# A minibinder against a YCII-related domain-containing protein

Target, a YCII-related domain-containing protein or one domain of it: MRVMVMVKATPSSEAGAMPDGQLLADMGRYNEELVKAGVMLAGEGLHPSSRGVRVRFSGSTRTVTDGPFTETHELVAGFWLWQVRSMEEAIEWVRRCPNPMPEDSEIEIRPVFEAEDFGPEFTPELREQEERLRQTLASRG

Starting minibinder, 69 residues: SMSAWQMLFQFSRYLVRFRREVERRRRNGEDLEEALEEFLRLVRDGLGLNEDQFEAAREVFEEVIEEVR

Folding the sequences together gives this model.
């Protein structure tokens, strides 16, 4: 199963604080373990929400709002996409993660939809097409 | 202009590449310390590491050499 693993923002990350040497080293070792285990499919850091934009959809209206945004614990500072056998495995990997922030923080784990989640109307032909698209996108990255 | 989280993930990519290069050099009887010096320069310049971050990066790369040796 695939899971989206979201590192939630904190006041430090929203202020643009850079990692100290210890966090750099600990996260480097941790991410290398994820790669060695074949768990990490992707991982990226995000800029603070001050660099972000929201587009609100309301009827035919499209409203653009620049960051920063005030709901910090709902914001994402970084993320992974993981291939794991179960949610229990994903939780165990997250339990071993160094605290990614210089303060109390949170990581959210959410399963990604798989072909079997769409039911019988999601034909073998559509499943094959989705697989080809995913492989094409991965090879470009 | 690099974010904190982008630096962490980019450093991890350098670390994976470094381990592969050290393992290749070990198999071929090549100089491992030369790889260390090359990658420390690449990671410092590529990520704009300060002295604290650079010393931590060196420590991790030296651990890799010790594990592979």
């Amino acid at each position: 199963m695939r899971v989206m693993v979201m590192v939630k923002a904190t006041p430090s990350s929203e202020a643009g604080a850079m990692p100290d040497g210890q966090l750099l080293a600990d996260m480097g070792r941790y991410n290398e373990e994820l790669v060695k285990a074949g768990v990490m499919l992707a991982g990226e850091g995000l800029h603070p929400s001050s660099r972000g934009v929201r587009v609100r959809f309301s009827g035919s209206t499209r409203t653009v709002t620049d960051g920063p945004f005030t709901e910090t614990h709902e914001l994402v500072a970084g993320f992974w996409l993981w291939q794991v056998r179960s949610m229990e495995e994903a939780i165990e990997w997250v339990r071993r993660c160094p605290n990614p922030m210089p303060e109390d923080s949170e990581i959210e784990i959410r399963p990604v939809f798989e072909a079997e989640d769409f039911g019988p109307e999601f034909t073998p032909e559509l499943r094959e097409q989705e697989e080809r698209l995913r492989q094409t996108l991965a090879s470009r990255g | 202009s690099m974010s904190a989280w982008q630096m962490l993930f980019q450093f991890s990519r350098y670390l994976v590449r470094f381990r592969r290069e050290v393992e290749r050099r070990r198999r071929n009887g090549e100089d491992l310390e030369e790889a260390l010096e090359e990658f420390l320069r690449l990671v410092r310049d590529g990520l704009g590491l300060n002295e604290d971050q650079f010393e931590a990066a060196r420590e991790v790369f030296e651990e890799v050499i010790e594990e592979v040796r």

The site combined a helical stretch of the target, from G21 to K36, with neighboring strands and loops. The binder's helix 1 ran across all three, while its helix 3 met the target between P19 and R29. All structures and binding effects here were computed rather than measured, and the predictions may be mistaken.

Each variant was made from the template, meaning the best design up to that point.

## The ends of helix 1 and the N-terminus

The first replacement, R19F, removed a binder arginine that formed a salt bridge with target E32. By the model, the variant was less likely to bind. The phenylalanine lay against target K36 instead, and binder F9 lost contact with target N31. The ring probably could not make up for the lost charge pair.

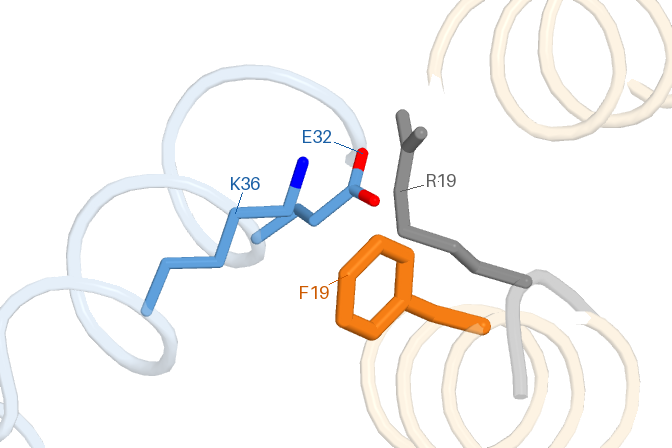
R19F is shown with the old side chain in gray, the new one in orange, and target E32 and K36 in blue. Here and below, any dashes link polar atoms that lie close in one sampled model; only those that persist from model to model count as bonds in the text.

S1T changed the binder's first residue, which only grazed target H47 and R51. The predicted chance of binding was about the same, and serine stayed. Threonine merely brushed H47, so this conservative replacement probably had little to disturb.

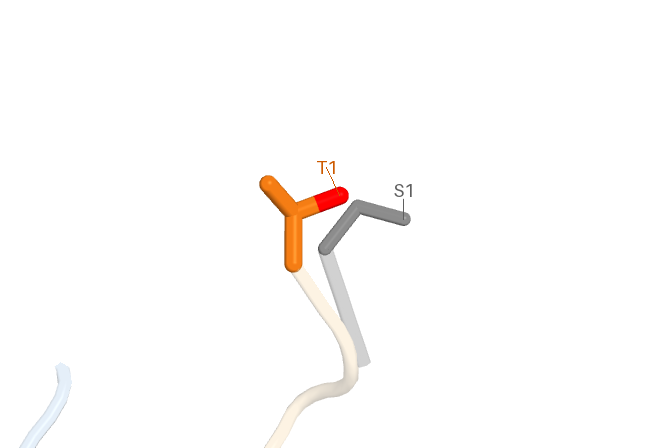
S1T is shown with no target residue near enough to draw.

A4V enlarged a binder alanine that rested against target M18. The model rated binding less likely. Valine reached target P19 as well, so the added contact did not explain the result. Its branching next to the backbone may have suited the start of a helix poorly.

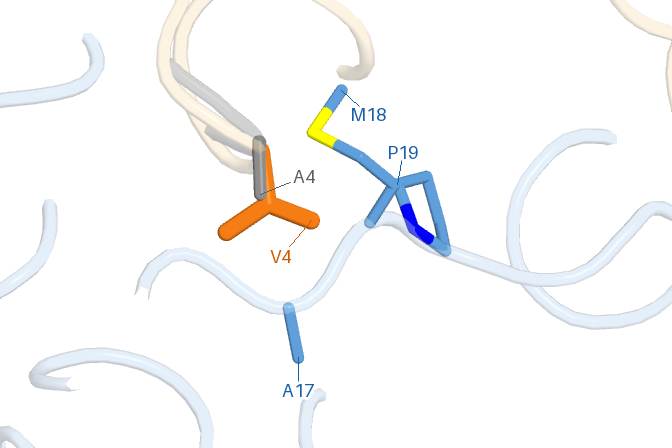
A4V is shown with target A17, M18 and P19.

S1W put tryptophan in place of the terminal serine near target H47 and R51. This variant was less likely to bind, by the model. Like threonine, tryptophan only skimmed H47, and the contacts offered no explanation.

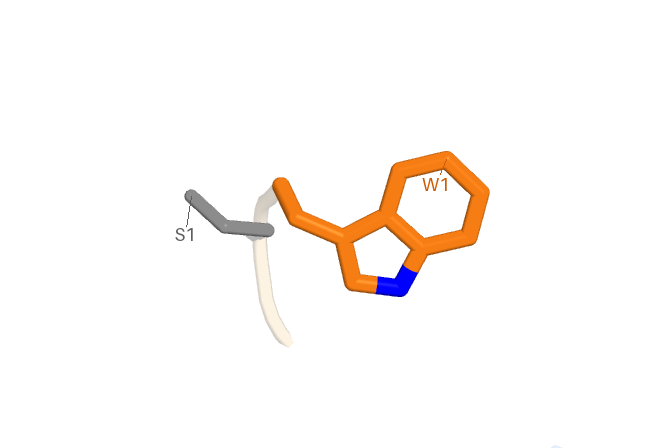
S1W is shown with no target residue within drawing range.

## The middle of helix 1 and the face of helix 3

F11D and R13W came together. Binder F11 had covered target L24 and G28, while R13 had formed a hydrogen bond to the target's G43 backbone and a salt bridge with E44. The model found binding far less likely and could not place the variant reliably. A charge on a nonpolar patch was a plausible cause, but the two replacements could not be separated.

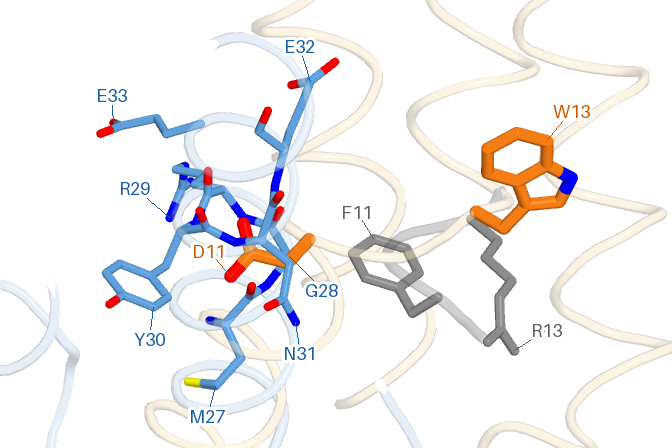
F11D and R13W are laid onto the template's pose, beside target M27, G28, R29, Y30, N31, E32 and E33.

F11V changed only the ring over target L24 and G28. Binding again became far less likely in the model. Valine kept L24 but fell short of G28, and binder L49 also lost L24. Glycine leaves a hollow in a helix surface, and filling this one probably required a large side chain.

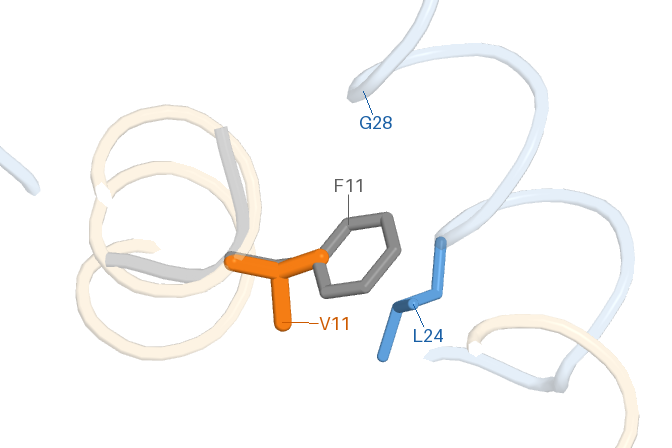
F11V is shown with target L24 and G28.

On helix 3, E63V replaced a glutamate paired with target R29. The variant was predicted to be less likely to bind. Valine hardly reached R29, which instead met binder L15 and formed a salt bridge with binder E67. These new partners apparently did not compensate for the original pair.

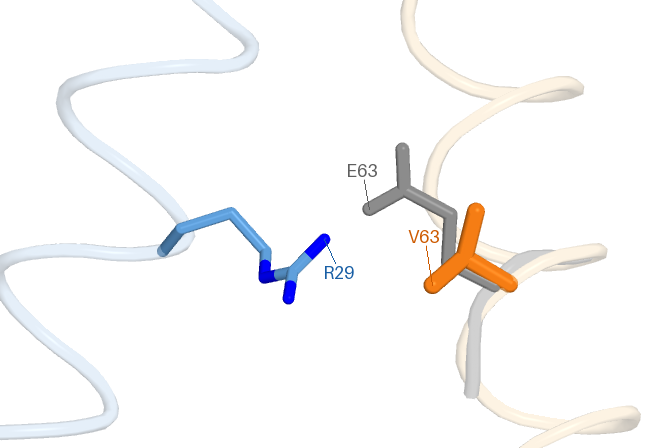
E63V is shown with target R29.

Q53K altered a glutamine that hydrogen-bonded to the target's P19 backbone and touched L24. The modelled likelihood of binding hardly moved, so the template stood. Lysine kept both interactions and also lay along target P19, D20 and G21. Either long hydrogen-bond donor seemed able to serve here.

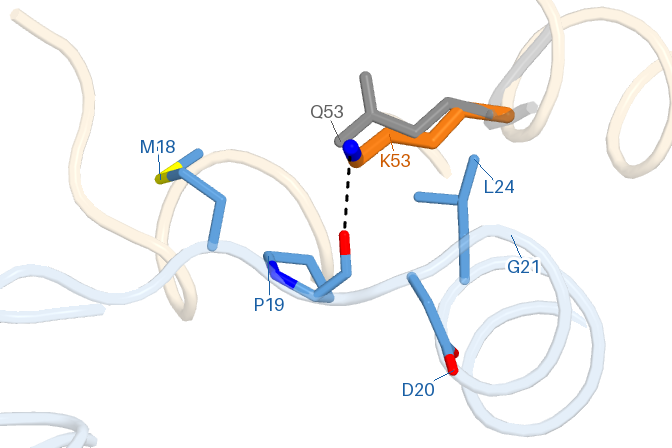
Q53K is shown with target M18, P19, D20, G21 and L24.

S3N was combined with E63K. Binder S3 had hydrogen-bonded to the target's L46 backbone and touched H47, and E63 had paired with target R29. By the model, this combination was less likely to bind. Asparagine preserved the serine's contacts, but lysine found no stable partner, and binder Q6 lost its hydrogen bonds to target E44 and G45. A cost from reversing the charge near R29 would fit E63V, although S3N may have contributed.

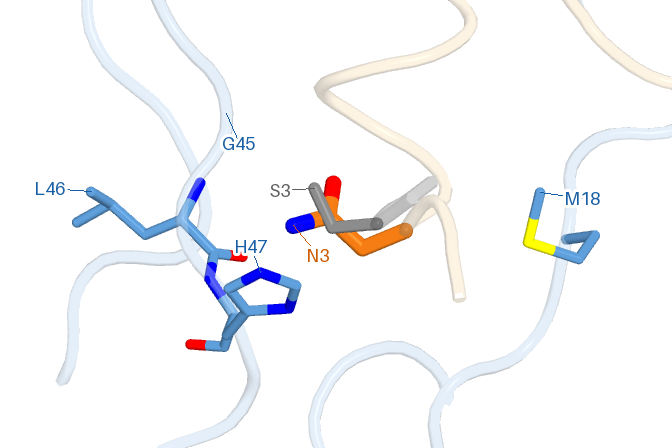
S3N is shown with target M18, G45, L46 and H47.

## The nonpolar patches and their rim

L8M replaced a leucine nestled among target P19, L23, L24 and M27. The variant was about as likely to bind, by the model, and was not kept. Methionine touched the same residues, though hydrogen bonds from binder S3 to target L46 and from binder Q6 to target E44 disappeared. The patch seemed to accept another nonpolar side chain of similar size.

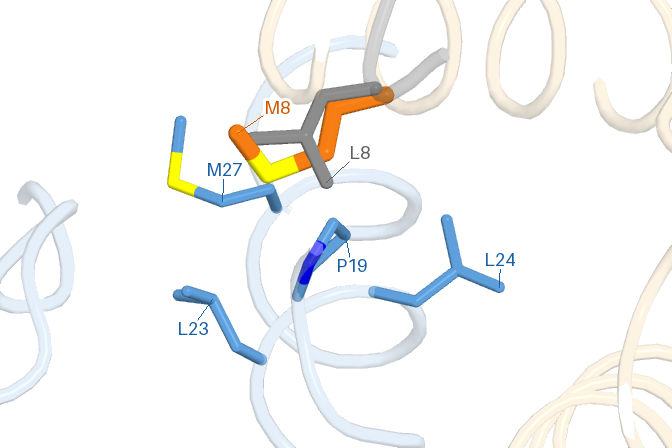
L8M is shown with target P19, L23, L24 and M27.

L8A shortened that same leucine, while V60I enlarged a valine resting on target A25 and R29. The model judged the pair far less likely to bind. Alanine retained only target M27, and isoleucine only A25. Binder A4 gained target P19, but binder S12 lost its hydrogen bond to target N31, and binder L49 lost target L24. A cavity at position 8 was a likely cause, though V60I could have shared the blame.

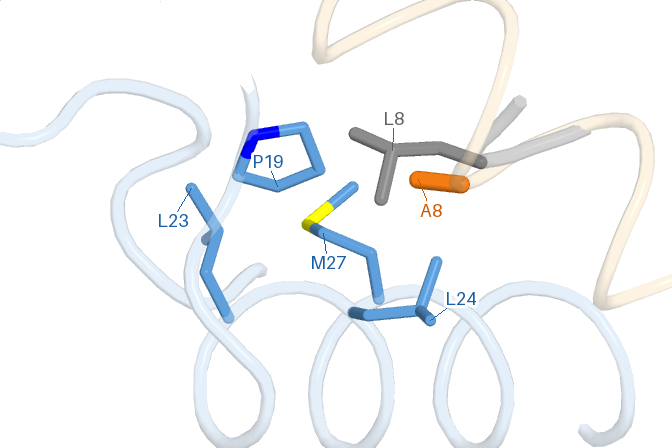
L8A is shown with target P19, L23, L24 and M27.

W5L replaced a tryptophan that spanned target V7, G45, A77, G78, P100 and M101. The variant was more likely to bind, by the model, and became the template. Leucine touched just V7 and A77, while binder Q6 settled against target G45. Tryptophan may have been too bulky to let the helix sit comfortably, despite its wider reach.

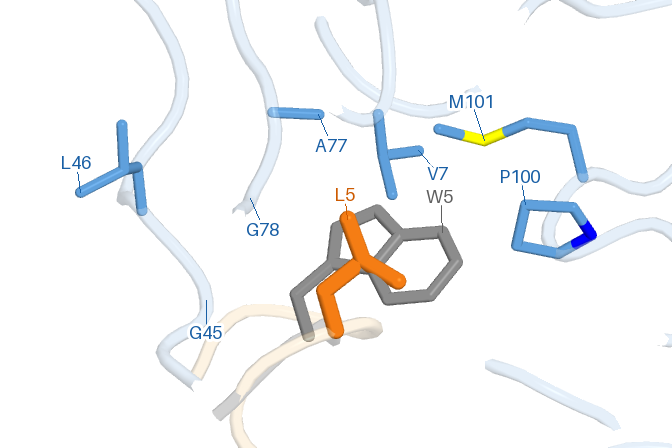
W5L is shown with target V7, G45, L46, A77, G78, P100 and M101.

With L5 in place, V60Q changed the valine against target A25 and R29. The predicted likelihood of binding fell sharply. Glutamine kept A25 and hydrogen-bonded to R29, and binder E67 gained a salt bridge to that arginine, but binder Q53 lost target L24. The new polar contacts were probably poor substitutes for a compact nonpolar fit.

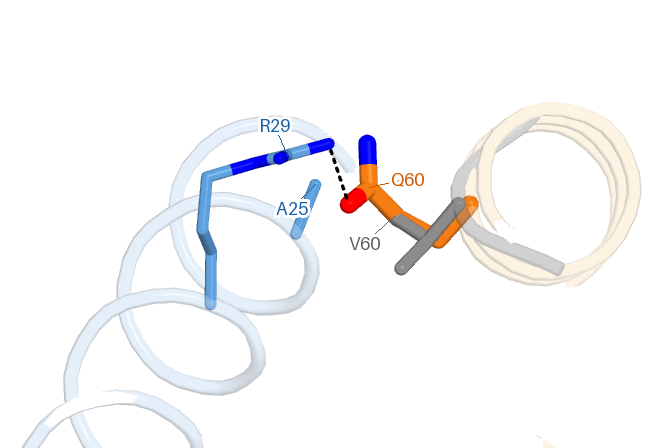
V60Q is shown with target A25 and R29.

A4F put a ring in place of the alanine beside target M18. The model made this variant less likely to bind. Phenylalanine spread over target A17, M18, P19, L23, M101 and P102. Binder L5 gained target M101, while binder L49 lost target L24. The rigid ring may have crowded the target's loops, although the contacts alone did not show why it fared worse.

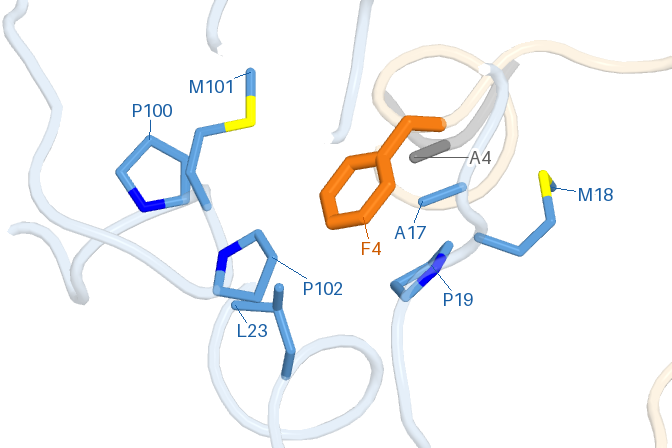
A4F is shown with target A17, M18, P19, L23, P100, M101 and P102.

A4L replaced the same alanine next to target M18. Binding was about as likely as before in the model, and alanine remained. Leucine reached the same target residues as phenylalanine except L23, with the same shifts at binder L5 and L49, and binder Q6 lost its hydrogen bond to target E44. Leucine may have been tolerated because it is more adaptable than a ring and better suited to a helix than valine.

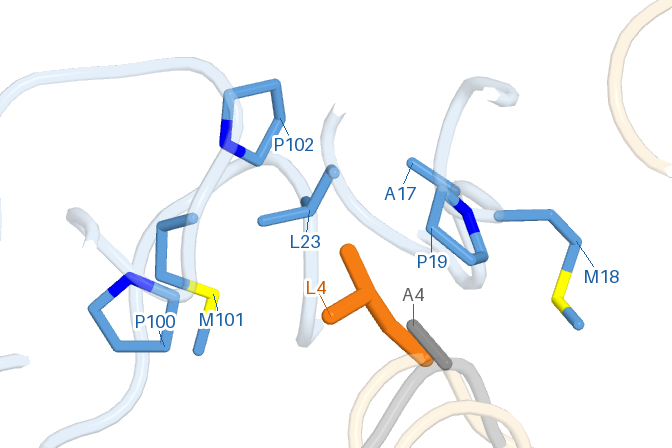
A4L is shown with target A17, M18, P19, L23, P100, M101 and P102.

L8F and A56G were made together. The leucine had contacted target P19, L23, L24 and M27, and the alanine had rested on target G21. By the model, binding became more likely, and both replacements joined the template. Phenylalanine kept the leucine's partners and added target P100, while glycine only grazed target G21 and A25.

Elsewhere, binder A4 gained target P19 and binder E59 formed a salt bridge with target R29. Binder D52 approached the like-charged target D20, and binder S12 lost its hydrogen bond to target N31. The ring may have filled the patch better, or glycine may have let helix 3 shift, but neither was tested alone.

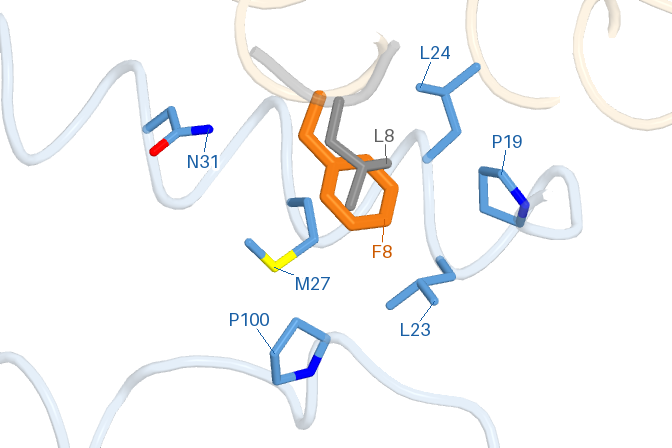
L8F is shown with target P19, L23, L24, M27, N31 and P100.

## The flanks of the interface

S3E and E59D changed the serine bonded to the target's L46 backbone and the glutamate newly paired with target R29. This variant was computed to be less likely to bind. E3 lay against target H47 and P48 without the hydrogen bond, and the shorter D59 scarcely reached R29. Either lost polar interaction could have accounted for the decline.

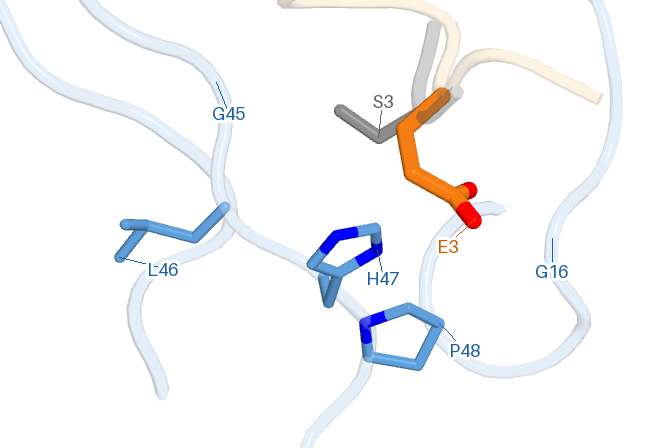
S3E is shown with target G16, G45, L46, H47 and P48.

L15N came with G56L. Binder L15 had lain against target G28 and E32, and G56 had sat lightly by target G21 and A25. Binding was far less likely, by the model, which gave no dependable arrangement for the complex. Asparagine may have spoiled a nonpolar contact, or leucine may have wedged the helices apart, but no contacts were available to check either idea.

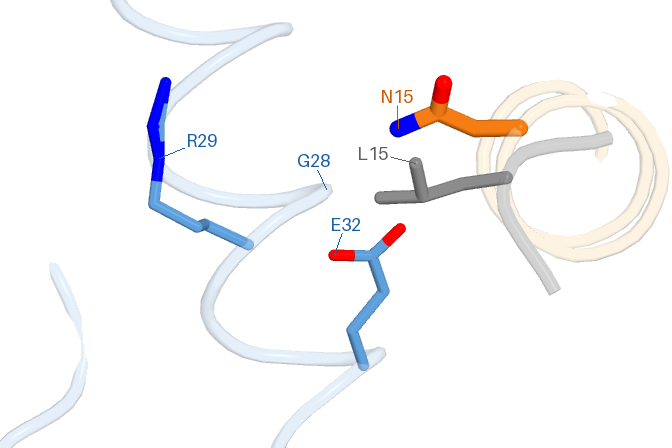
L15N is shown with target G28, R29 and E32.

R13Q replaced the arginine that engaged the target's G43 backbone and E44. The model saw little change in the likelihood of binding, and the template was retained. Glutamine made no lasting target contact, suggesting that the arginine's bonds brought little net benefit. Together with F11V, this pointed toward F11D in the earlier pair, though tryptophan at position 13 could have carried its own cost.

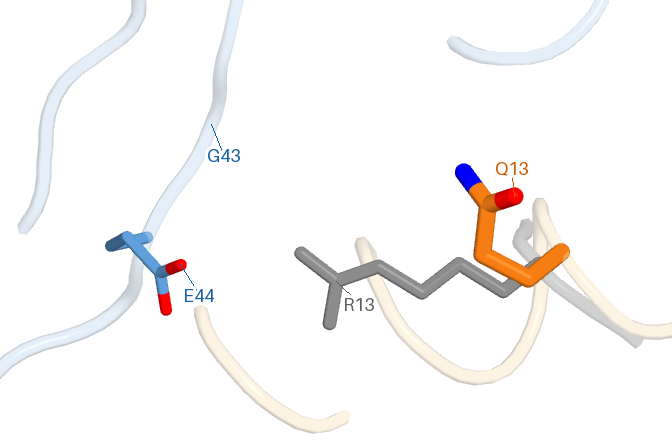
R13Q is shown with target G43 and E44.

## The interface as a whole

The best design carried W5L, L8F and A56G. By the model, it was more likely to bind than the starting design, and its interface was predicted with confidence.

Final sequence: SMSALQMFFQFSRYLVRFRREVERRRRNGEDLEEALEEFLRLVRDGLGLNEDQFEGAREVFEEVIEEVR

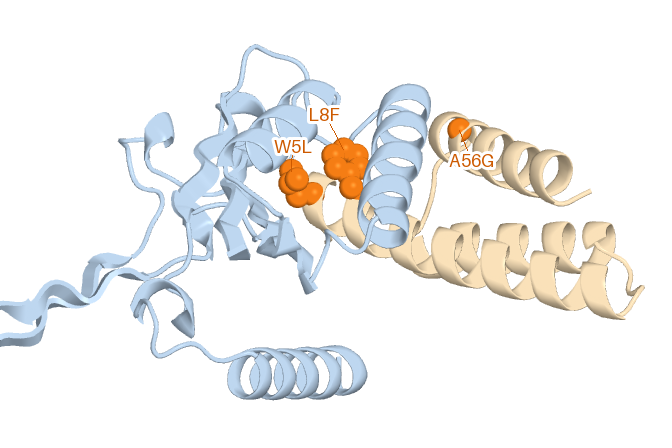
The final complex is shown with the target in pale blue, the binder in pale orange, and the side chains that differ from the start as orange spheres.

The predictions favored a nonpolar face on binder helix 1, with each side chain sized to its place. That meant leucine rather than tryptophan at position 5, against target V7 and A77, and phenylalanine at 11, over target L24 and G28. Position 8 suited a substantial nonpolar residue, with phenylalanine doing best in combination with glycine at 56. On helix 3, valine at 60 and a small residue at 56 were favored, although the evidence for 56, like that for leucine at 15 and serine at 3, came only from paired replacements.

Around this core, the predictions favored binder arginine at 19 opposite target E32, and glutamate at 63, perhaps also 59, opposite target R29. Binder positions 13 and 53 each tolerated another long polar residue. The changes to avoid were shrinking position 11 and probably 8, making 60 polar, removing the charge pairs at 19 or 63, and placing valine or phenylalanine at 4 or tryptophan at 1. Touching more of the target did not in itself improve predicted binding.